# Side-chain changes in a nanobody modelled against a bacterial transcriptional activator domain-containing protein

The target is a bacterial transcriptional activator domain-containing protein from unclassified Myxococcales, possibly a single domain of it.

Target sequence: MELMRQRNSSVTDLHAQVSDALRLGRVAEALELYERMEKKKPNEPRWSHRKGELLHKMGRDLDAWMAYQRAVELYAAQGFEARAAATAKLMQQLQTHHSA

Starting nanobody, numbered sequentially along the chain: QVQLVESGGGLAQAGGSLRLSCAASGRTDGIEIMAWFRQPPGKEREFVAAGSWVLDSTYYADSVKGRFTISRDNAKNTVYLQMNSLKPEDTAVYYCAASDFLTVTPKEFYDYWGQGTQVTVSS

Computed backbone of the complex, before any changes:
Amino acid sequence: MELMRQRNSSVTDLHAQVSDALRLGRVAEALELYERMEKKKPNEPRWSHRKGELLHKMGRDLDAWMAYQRAVELYAAQGFEARAAATAKLMQQLQTHHSA
Amino acid sequence: QVQLVESGGGLAQAGGSLRLSCAASGRTDGIEIMAWFRQPPGKEREFVAAGSWVLDSTYYADSVKGRFTISRDNAKNTVYLQMNSLKPEDTAVYYCAASDFLTVTPKEFYDYWGQGTQVTVSS
Repeated sequence: MELMRQRNSSVTDLHAQVSDALRLGRVAEALELYERMEKKKPNEPRWSHRKGELLHKMGRDLDAWMAYQRAVELYAAQGFEARAAATAKLMQQLQTHHSA
Repeated sequence: QVQLVESGGGLAQAGGSLRLSCAASGRTDGIEIMAWFRQPPGKEREFVAAGSWVLDSTYYADSVKGRFTISRDNAKNTVYLQMNSLKPEDTAVYYCAASDFLTVTPKEFYDYWGQGTQVTVSS
């Protein structure tokens, strides 16, 4: 079975692969898939937001901060001010933990 | 689209128990987190409990730890909140919510919400 080599041709396939990677603890694979989703849907803040969450769980807090910043920019540009503010608080928490 | 319907609310005495249920329907295969929030009278909606089935973990607000238990029946797409040792301050409208984000406490990260079920705890 050559399923691992099959290229995804839709966003739905990539979403399912992310869920599978997370369930199996394959965090580097999940991160690569989030980056592909960001390229396919550059105005969708969801993928930068989820990337930030994953990077934080990996202990890569500076990278997480940058991903959250992108998500905040996209949320704010699209009028999602409450979600932008909540995401910005996550960025602030990363700086506090990192400094401590 | 995901629809969430809560049930199991009602009137309880202090020290009593209630079990809330949340039935999820529609496109549930992308849901990573299901949670309970509550809105006490005159207050903002606050986090109560959440379960991540992708990460196999549960989370509780400090005010309910040891008294409330979140659980799931995967066969029925149903999440439960077992509420024991109820207190008058547990009086609130309880909302089921769902998210595909991993951060569980900000209500702003939940895309899907139920209509709510009233829980009233008298002394």

All structures and effects on binding are computed by a model, and none is measured.

## Round 1: position 108

Changing E to D at position 108, in the binder's CDR3, is predicted to be deleterious. E108 rests against the target's A82 and A86 and forms a backbone hydrogen bond with R83. Aspartate keeps that bond and the charge but loses both alanine contacts, probably because it is one methylene shorter. The starting design remains the running best.

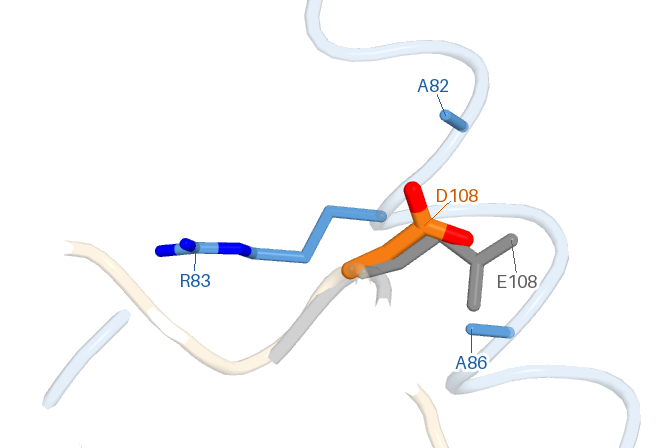
E to D at position 108 beside target A82, R83 and A86, with the old side chain gray, the new one orange and target residues blue. These views use one predicted model apiece and draw its polar contacts as dashes; the text counts only contacts that most of the models share.

## Round 2: position 100

With D to W at position 100 in CDR3, predicted binding is essentially unchanged. The aspartate forms salt bridges with the target's R46 and R50. Tryptophan instead lies against H15, R46, W47 and R50, with a backbone hydrogen bond to R50. Broader packing seems to offset the lost charge pairing, and D100 stays.

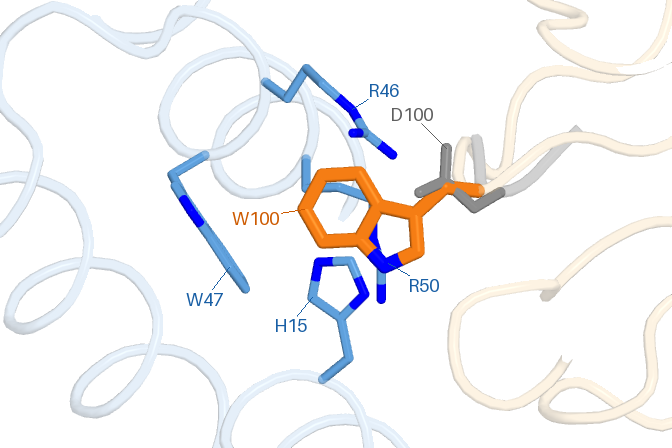
D to W at position 100, with target H15, R46, W47 and R50.

## Round 3: position 109

The variant with F to L at position 109 in CDR3 is predicted to bind far more weakly. The phenylalanine ring nestles among the target's H49, R83, A86, T87 and L90. With leucine, no reliable binding arrangement emerges, so its contacts cannot be described. The ring may be an anchor, and it is retained.

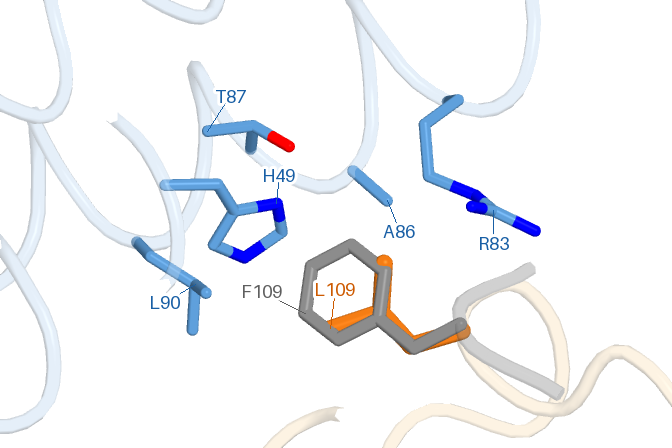
F to L at position 109, with target H49, R83, A86, T87 and L90.

## Round 4: position 55

L to M at position 55, in CDR2, is predicted to be neutral. Both nonpolar side chains lean on the target's K57, whose long aliphatic stem presumably suits either. The running best keeps leucine.

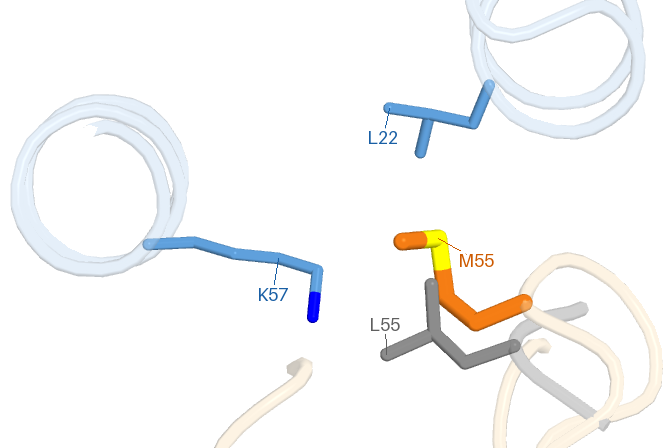
L to M at position 55, near target L22 and K57.

## Round 5: position 32

Predicted binding is improved by E to R at position 32 in CDR1. Glutamate hydrogen-bonds to the target's S19 and forms a salt bridge with R50. Arginine keeps a bond to S19, adds bonds to Y34 and to the side chain and backbone of H15, and touches V18. It also brings a positive charge close to R50, so that salt bridge appears dispensable. The gain could come from removing a poorly suited acid as much as from the new contacts. The R32 design becomes the running best.

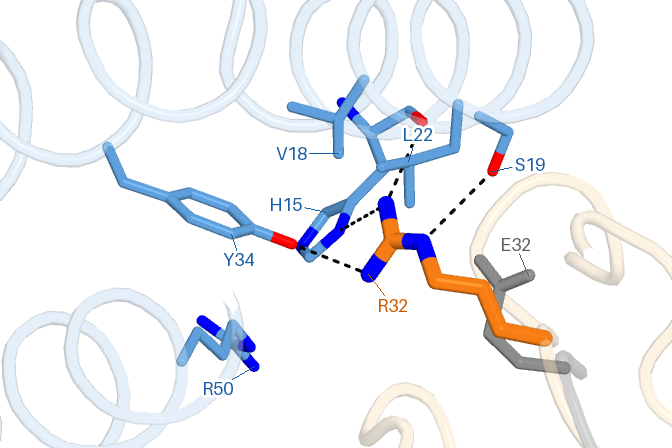
E to R at position 32, with target H15, V18, S19, L22, Y34 and R50.

## Round 6: position 101

Substituting F to S at position 101 in CDR3 greatly reduces predicted binding. F101 sits against the target's R46, H49, R50 and E53, whose long or flat side chains can cradle a ring. The small, polar serine holds no lasting contact, and the nanobody docks differently. This suggests that the ring helps fix the binder's orientation, and F101 stays.

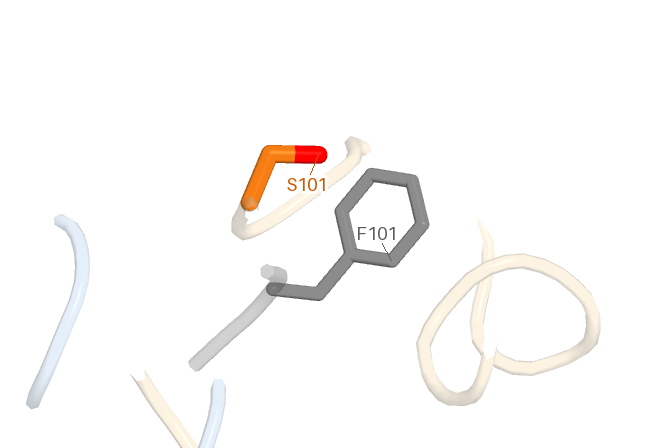
F to S at position 101, with the old binder overlaid on the new pose and no target residue close enough to draw.

## Round 7: position 30

G to S at position 30 in CDR1 leaves predicted binding about the same. Glycine only grazes the target's H15, whereas serine makes fuller contact. That small addition apparently counts for little and is not carried forward.

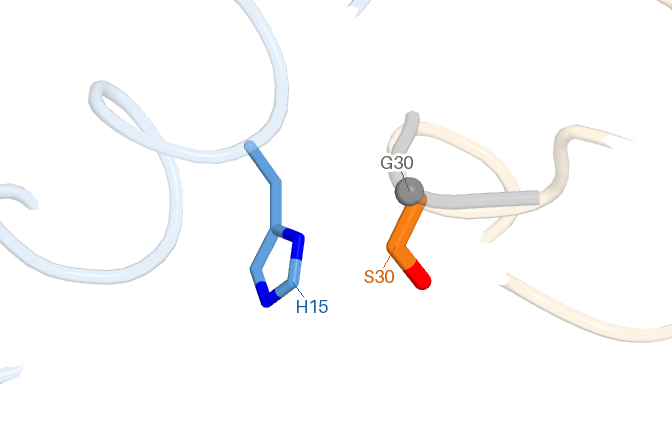
G to S at position 30, beside target H15.

## Round 8: position 111

A binder with D to Y at position 111 in CDR3 is predicted to bind more weakly. D111 forms salt bridges with the target's R46 and R83. Tyrosine lies against both arginines but cannot balance their charge, which probably explains the loss. The aspartate is kept.

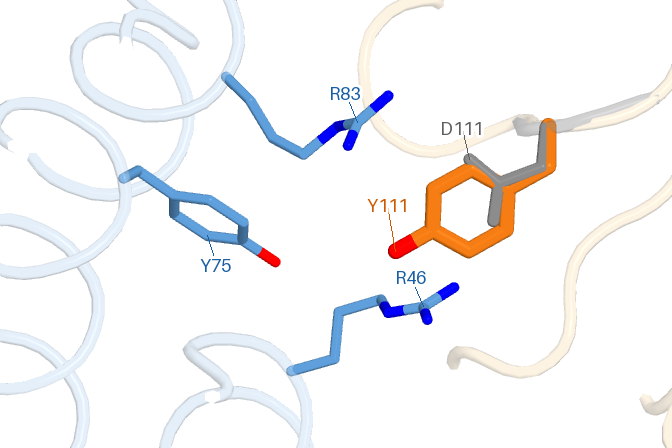
D to Y at position 111, with target R46, Y75 and R83.

## Round 9: position 32

Changing R to V at position 32 is predicted to be neutral. Valine has no persistent target contact, giving up arginine's interactions with H15, V18, S19 and Y34, but it also removes the like charge near the target's R50. These effects may cancel, or arginine's hydrogen bonds may be worth little. R32 remains in the running best.

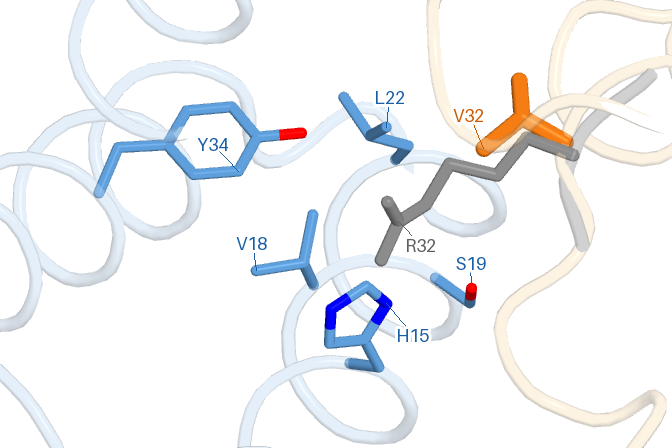
R to V at position 32, with target H15, V18, S19, L22 and Y34.

## Round 10: position 109

Predicted binding falls sharply with F to N at position 109. The nanobody takes up a different pose, in which asparagine meets the target's M66 instead of the pocket around H49, A86 and L90. A short polar amide is probably a poor substitute for the ring there, and the change is dropped.

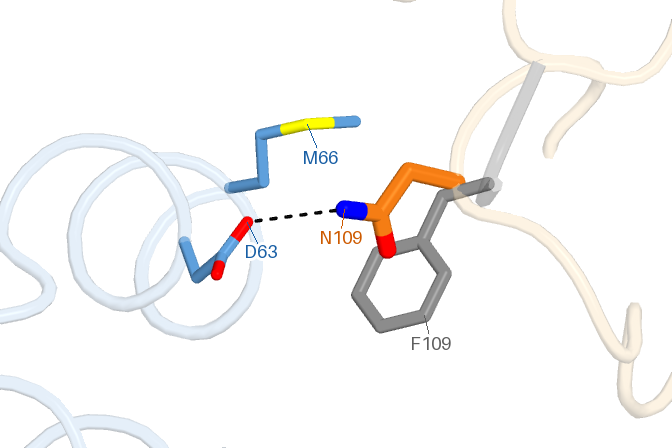
F to N at position 109, with the old binder overlaid on the new pose near target D63 and M66.

## Round 11: position 110

Y to D at position 110, in CDR3, is predicted to be deleterious. Tyrosine only brushes the target's R83, yet with aspartate that contact disappears and the binder docks differently. So slight a contact does not explain the result, although Y110 might support the loop's shape. It is retained.

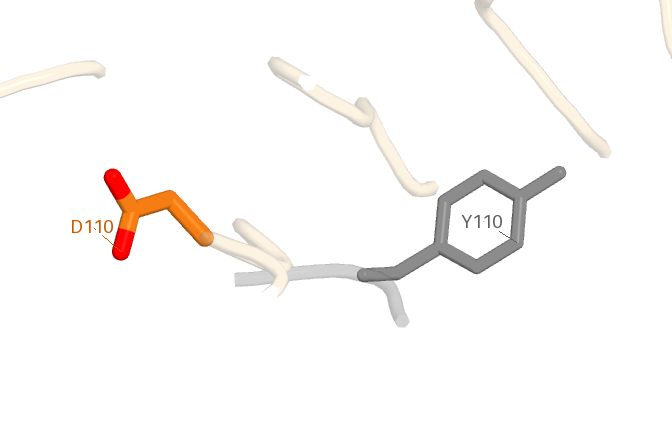
Y to D at position 110, with the old binder overlaid on the new pose and no target residue close enough to draw.

## Round 12: position 106

Predicted binding is effectively unchanged by P to V at position 106 in CDR3. Each residue makes only glancing contact with the target's A86, and the loop does not seem to depend on proline's rigidity. The running best keeps P106.

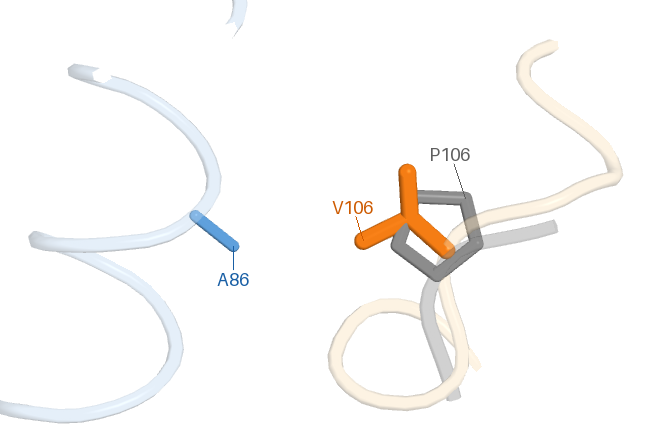
P to V at position 106, beside target A86.

## Round 13: position 32

The design with R to N at position 32 is predicted to bind about as tightly as the running best. Asparagine hydrogen-bonds to the target's S19 but loses H15, V18 and Y34. As with valine, an uncharged residue matches arginine, suggesting that its polar network brings little net benefit. The change is not adopted.

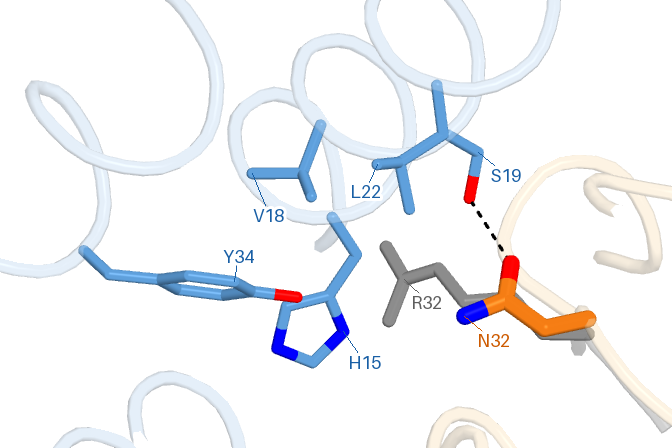
R to N at position 32, with target H15, V18, S19, L22 and Y34.

## Round 14: position 109

F to L at position 109, now made alongside R32, is predicted to be strongly deleterious. Leucine reaches the target's H49, R83 and A86 but misses T87 and L90, and the binder's E108 loses touch with A86. Hydrophobicity alone seems insufficient without the ring's reach and flat shape, so F109 stays.

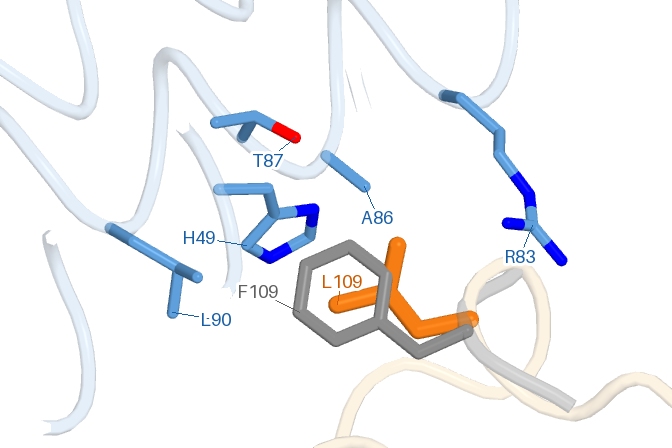
F to L at position 109, among target H49, R83, A86, T87 and L90.

## Round 15: position 111

With D to I at position 111, predicted binding is greatly reduced. The salt bridges to the target's R46 and R83 give way to marginal contact. Elsewhere, the binder's R32 loses its bonds to target S19 and Y34, and F109 parts from T87. Isoleucine offers neither aspartate's charge nor tyrosine's packing, which may explain the larger loss. D111 is retained.

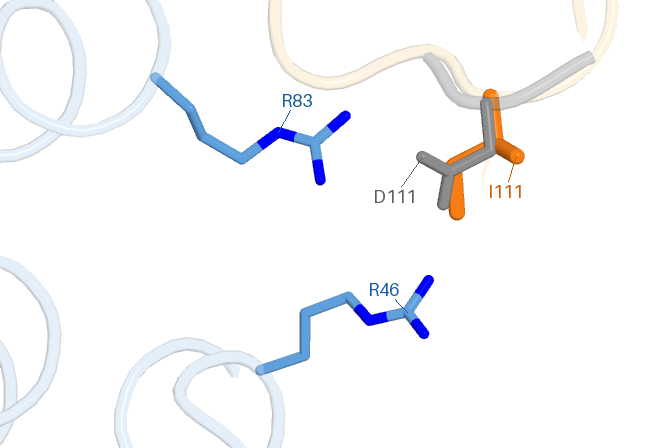
D to I at position 111, with target R46 and R83.

## Round 16: position 109

The variant carrying F to Q at position 109 is predicted to bind much more weakly. Glutamine meets the target's M66 instead of the ring's pocket, and the pose shifts. The binder's R32 also loses the target's V18, S19 and H15 backbone. A longer amide appears no substitute for the ring either, and the running best stands.

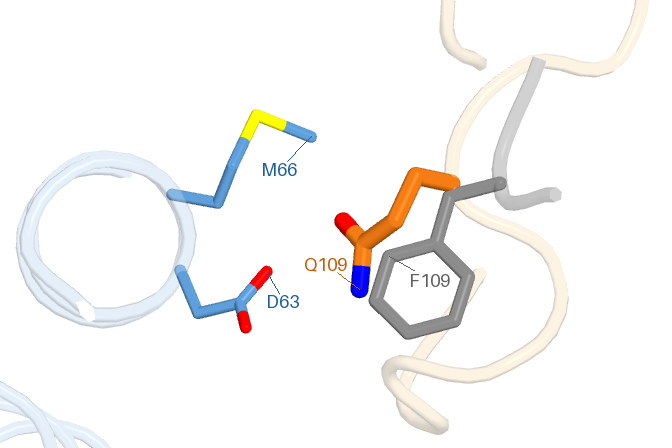
F to Q at position 109, with the old binder overlaid on the new pose near target D63 and M66.

## Round 17: position 32

R to Y at position 32 is predicted to be beneficial. Tyrosine keeps a hydrogen bond to the target's H15 backbone and lies against H15 and V18, giving up arginine's other hydrogen bonds and its charge near R50. The binder's D100 gains a bond to target H15 and L102 gains contact with L54, while V54 loses R23. Unlike valine or asparagine, the ring supplies packing as well as neutrality, which plausibly accounts for the gain. The Y32 design becomes the running best.

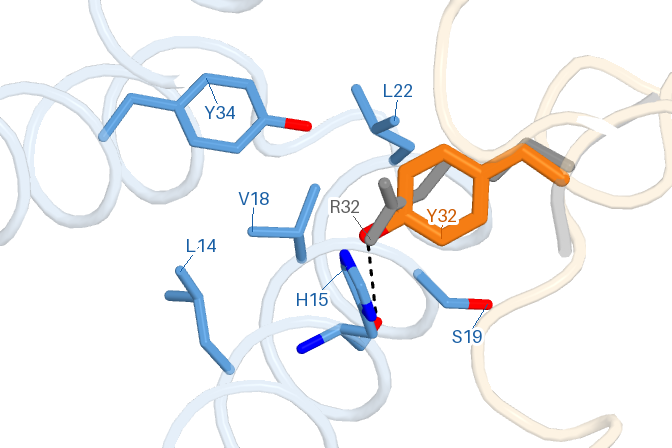
R to Y at position 32, with target L14, H15, V18, S19, L22 and Y34.

## Round 18: position 109

On the Y32 design, F to N at position 109 greatly reduces predicted binding. Asparagine hydrogen-bonds to the target's E53, and the binder's L102 gains contact with target K57. Neither appears to make up for the ring's lost packing from H49 to L90, and F109 stays.

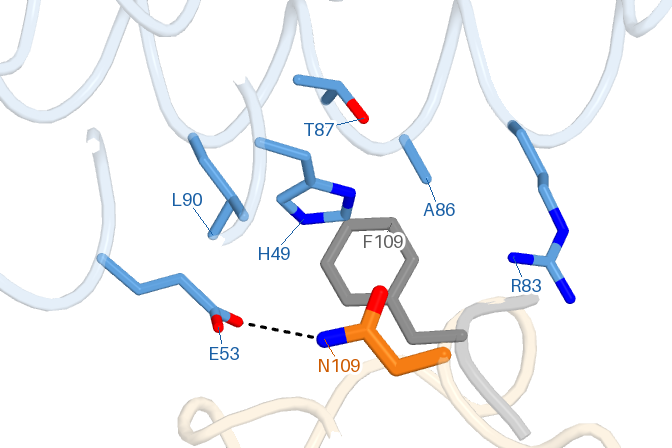
F to N at position 109, with target H49, E53, R83, A86, T87 and L90.

## Round 19: position 30

G to S at position 30, now alongside Y32, is predicted to be neutral. Serine again firms up a faint contact with the target's H15 without evident benefit, so glycine remains.

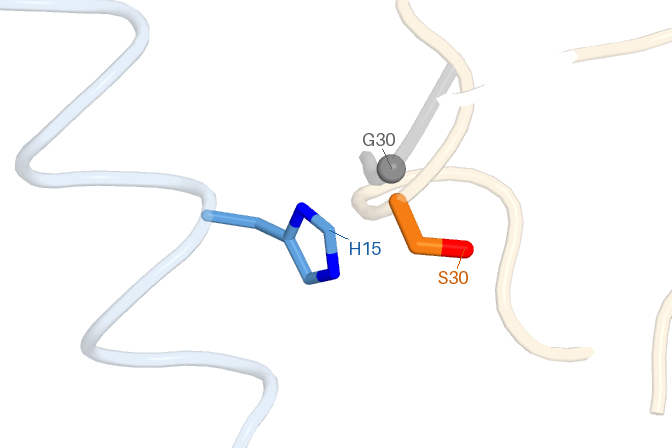
G to S at position 30, next to target H15.

## What the predictions favor at this target

The best design overall comes from round 17 and differs from the start only by E to Y at position 32. It is predicted to bind far more tightly than the starting nanobody, with a confidently modelled interface.

Final sequence: QVQLVESGGGLAQAGGSLRLSCAASGRTDGIYIMAWFRQPPGKEREFVAAGSWVLDSTYYADSVKGRFTISRDNAKNTVYLQMNSLKPEDTAVYYCAASDFLTVTPKEFYDYWGQGTQVTVSS

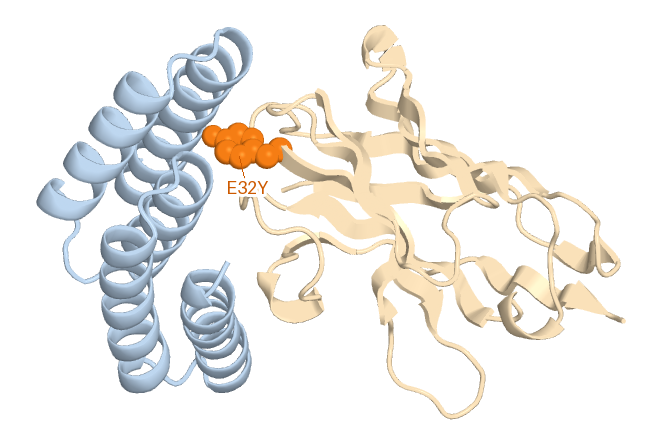
The final complex, with the target pale blue, the binder pale orange and the changed side chain at position 32 shown as orange spheres.

The predictions favor a CDR3 that sets two aromatic rings against the target's helices: F101 by R46, H49, R50 and E53, and F109 by H49, R83, A86, T87 and L90. They also favor an acid at binder position 111 to pair with target R46 and R83, and glutamate's length at 108 to reach A82 and A86. The binder's L102 and T103 hydrogen-bond to target E53, though neither is varied here.

In CDR1, the preferred residue at position 32 is tyrosine, an uncharged ring against the target's H15 and V18. Binder positions 30, 55, 100 and 106 tolerate the single alternative tried at each, without gain.

The changes to avoid, on these predictions, are smaller or polar replacements for either phenylalanine, uncharged residues at 111, aspartate at 108 or 110, and a return to glutamate at 32.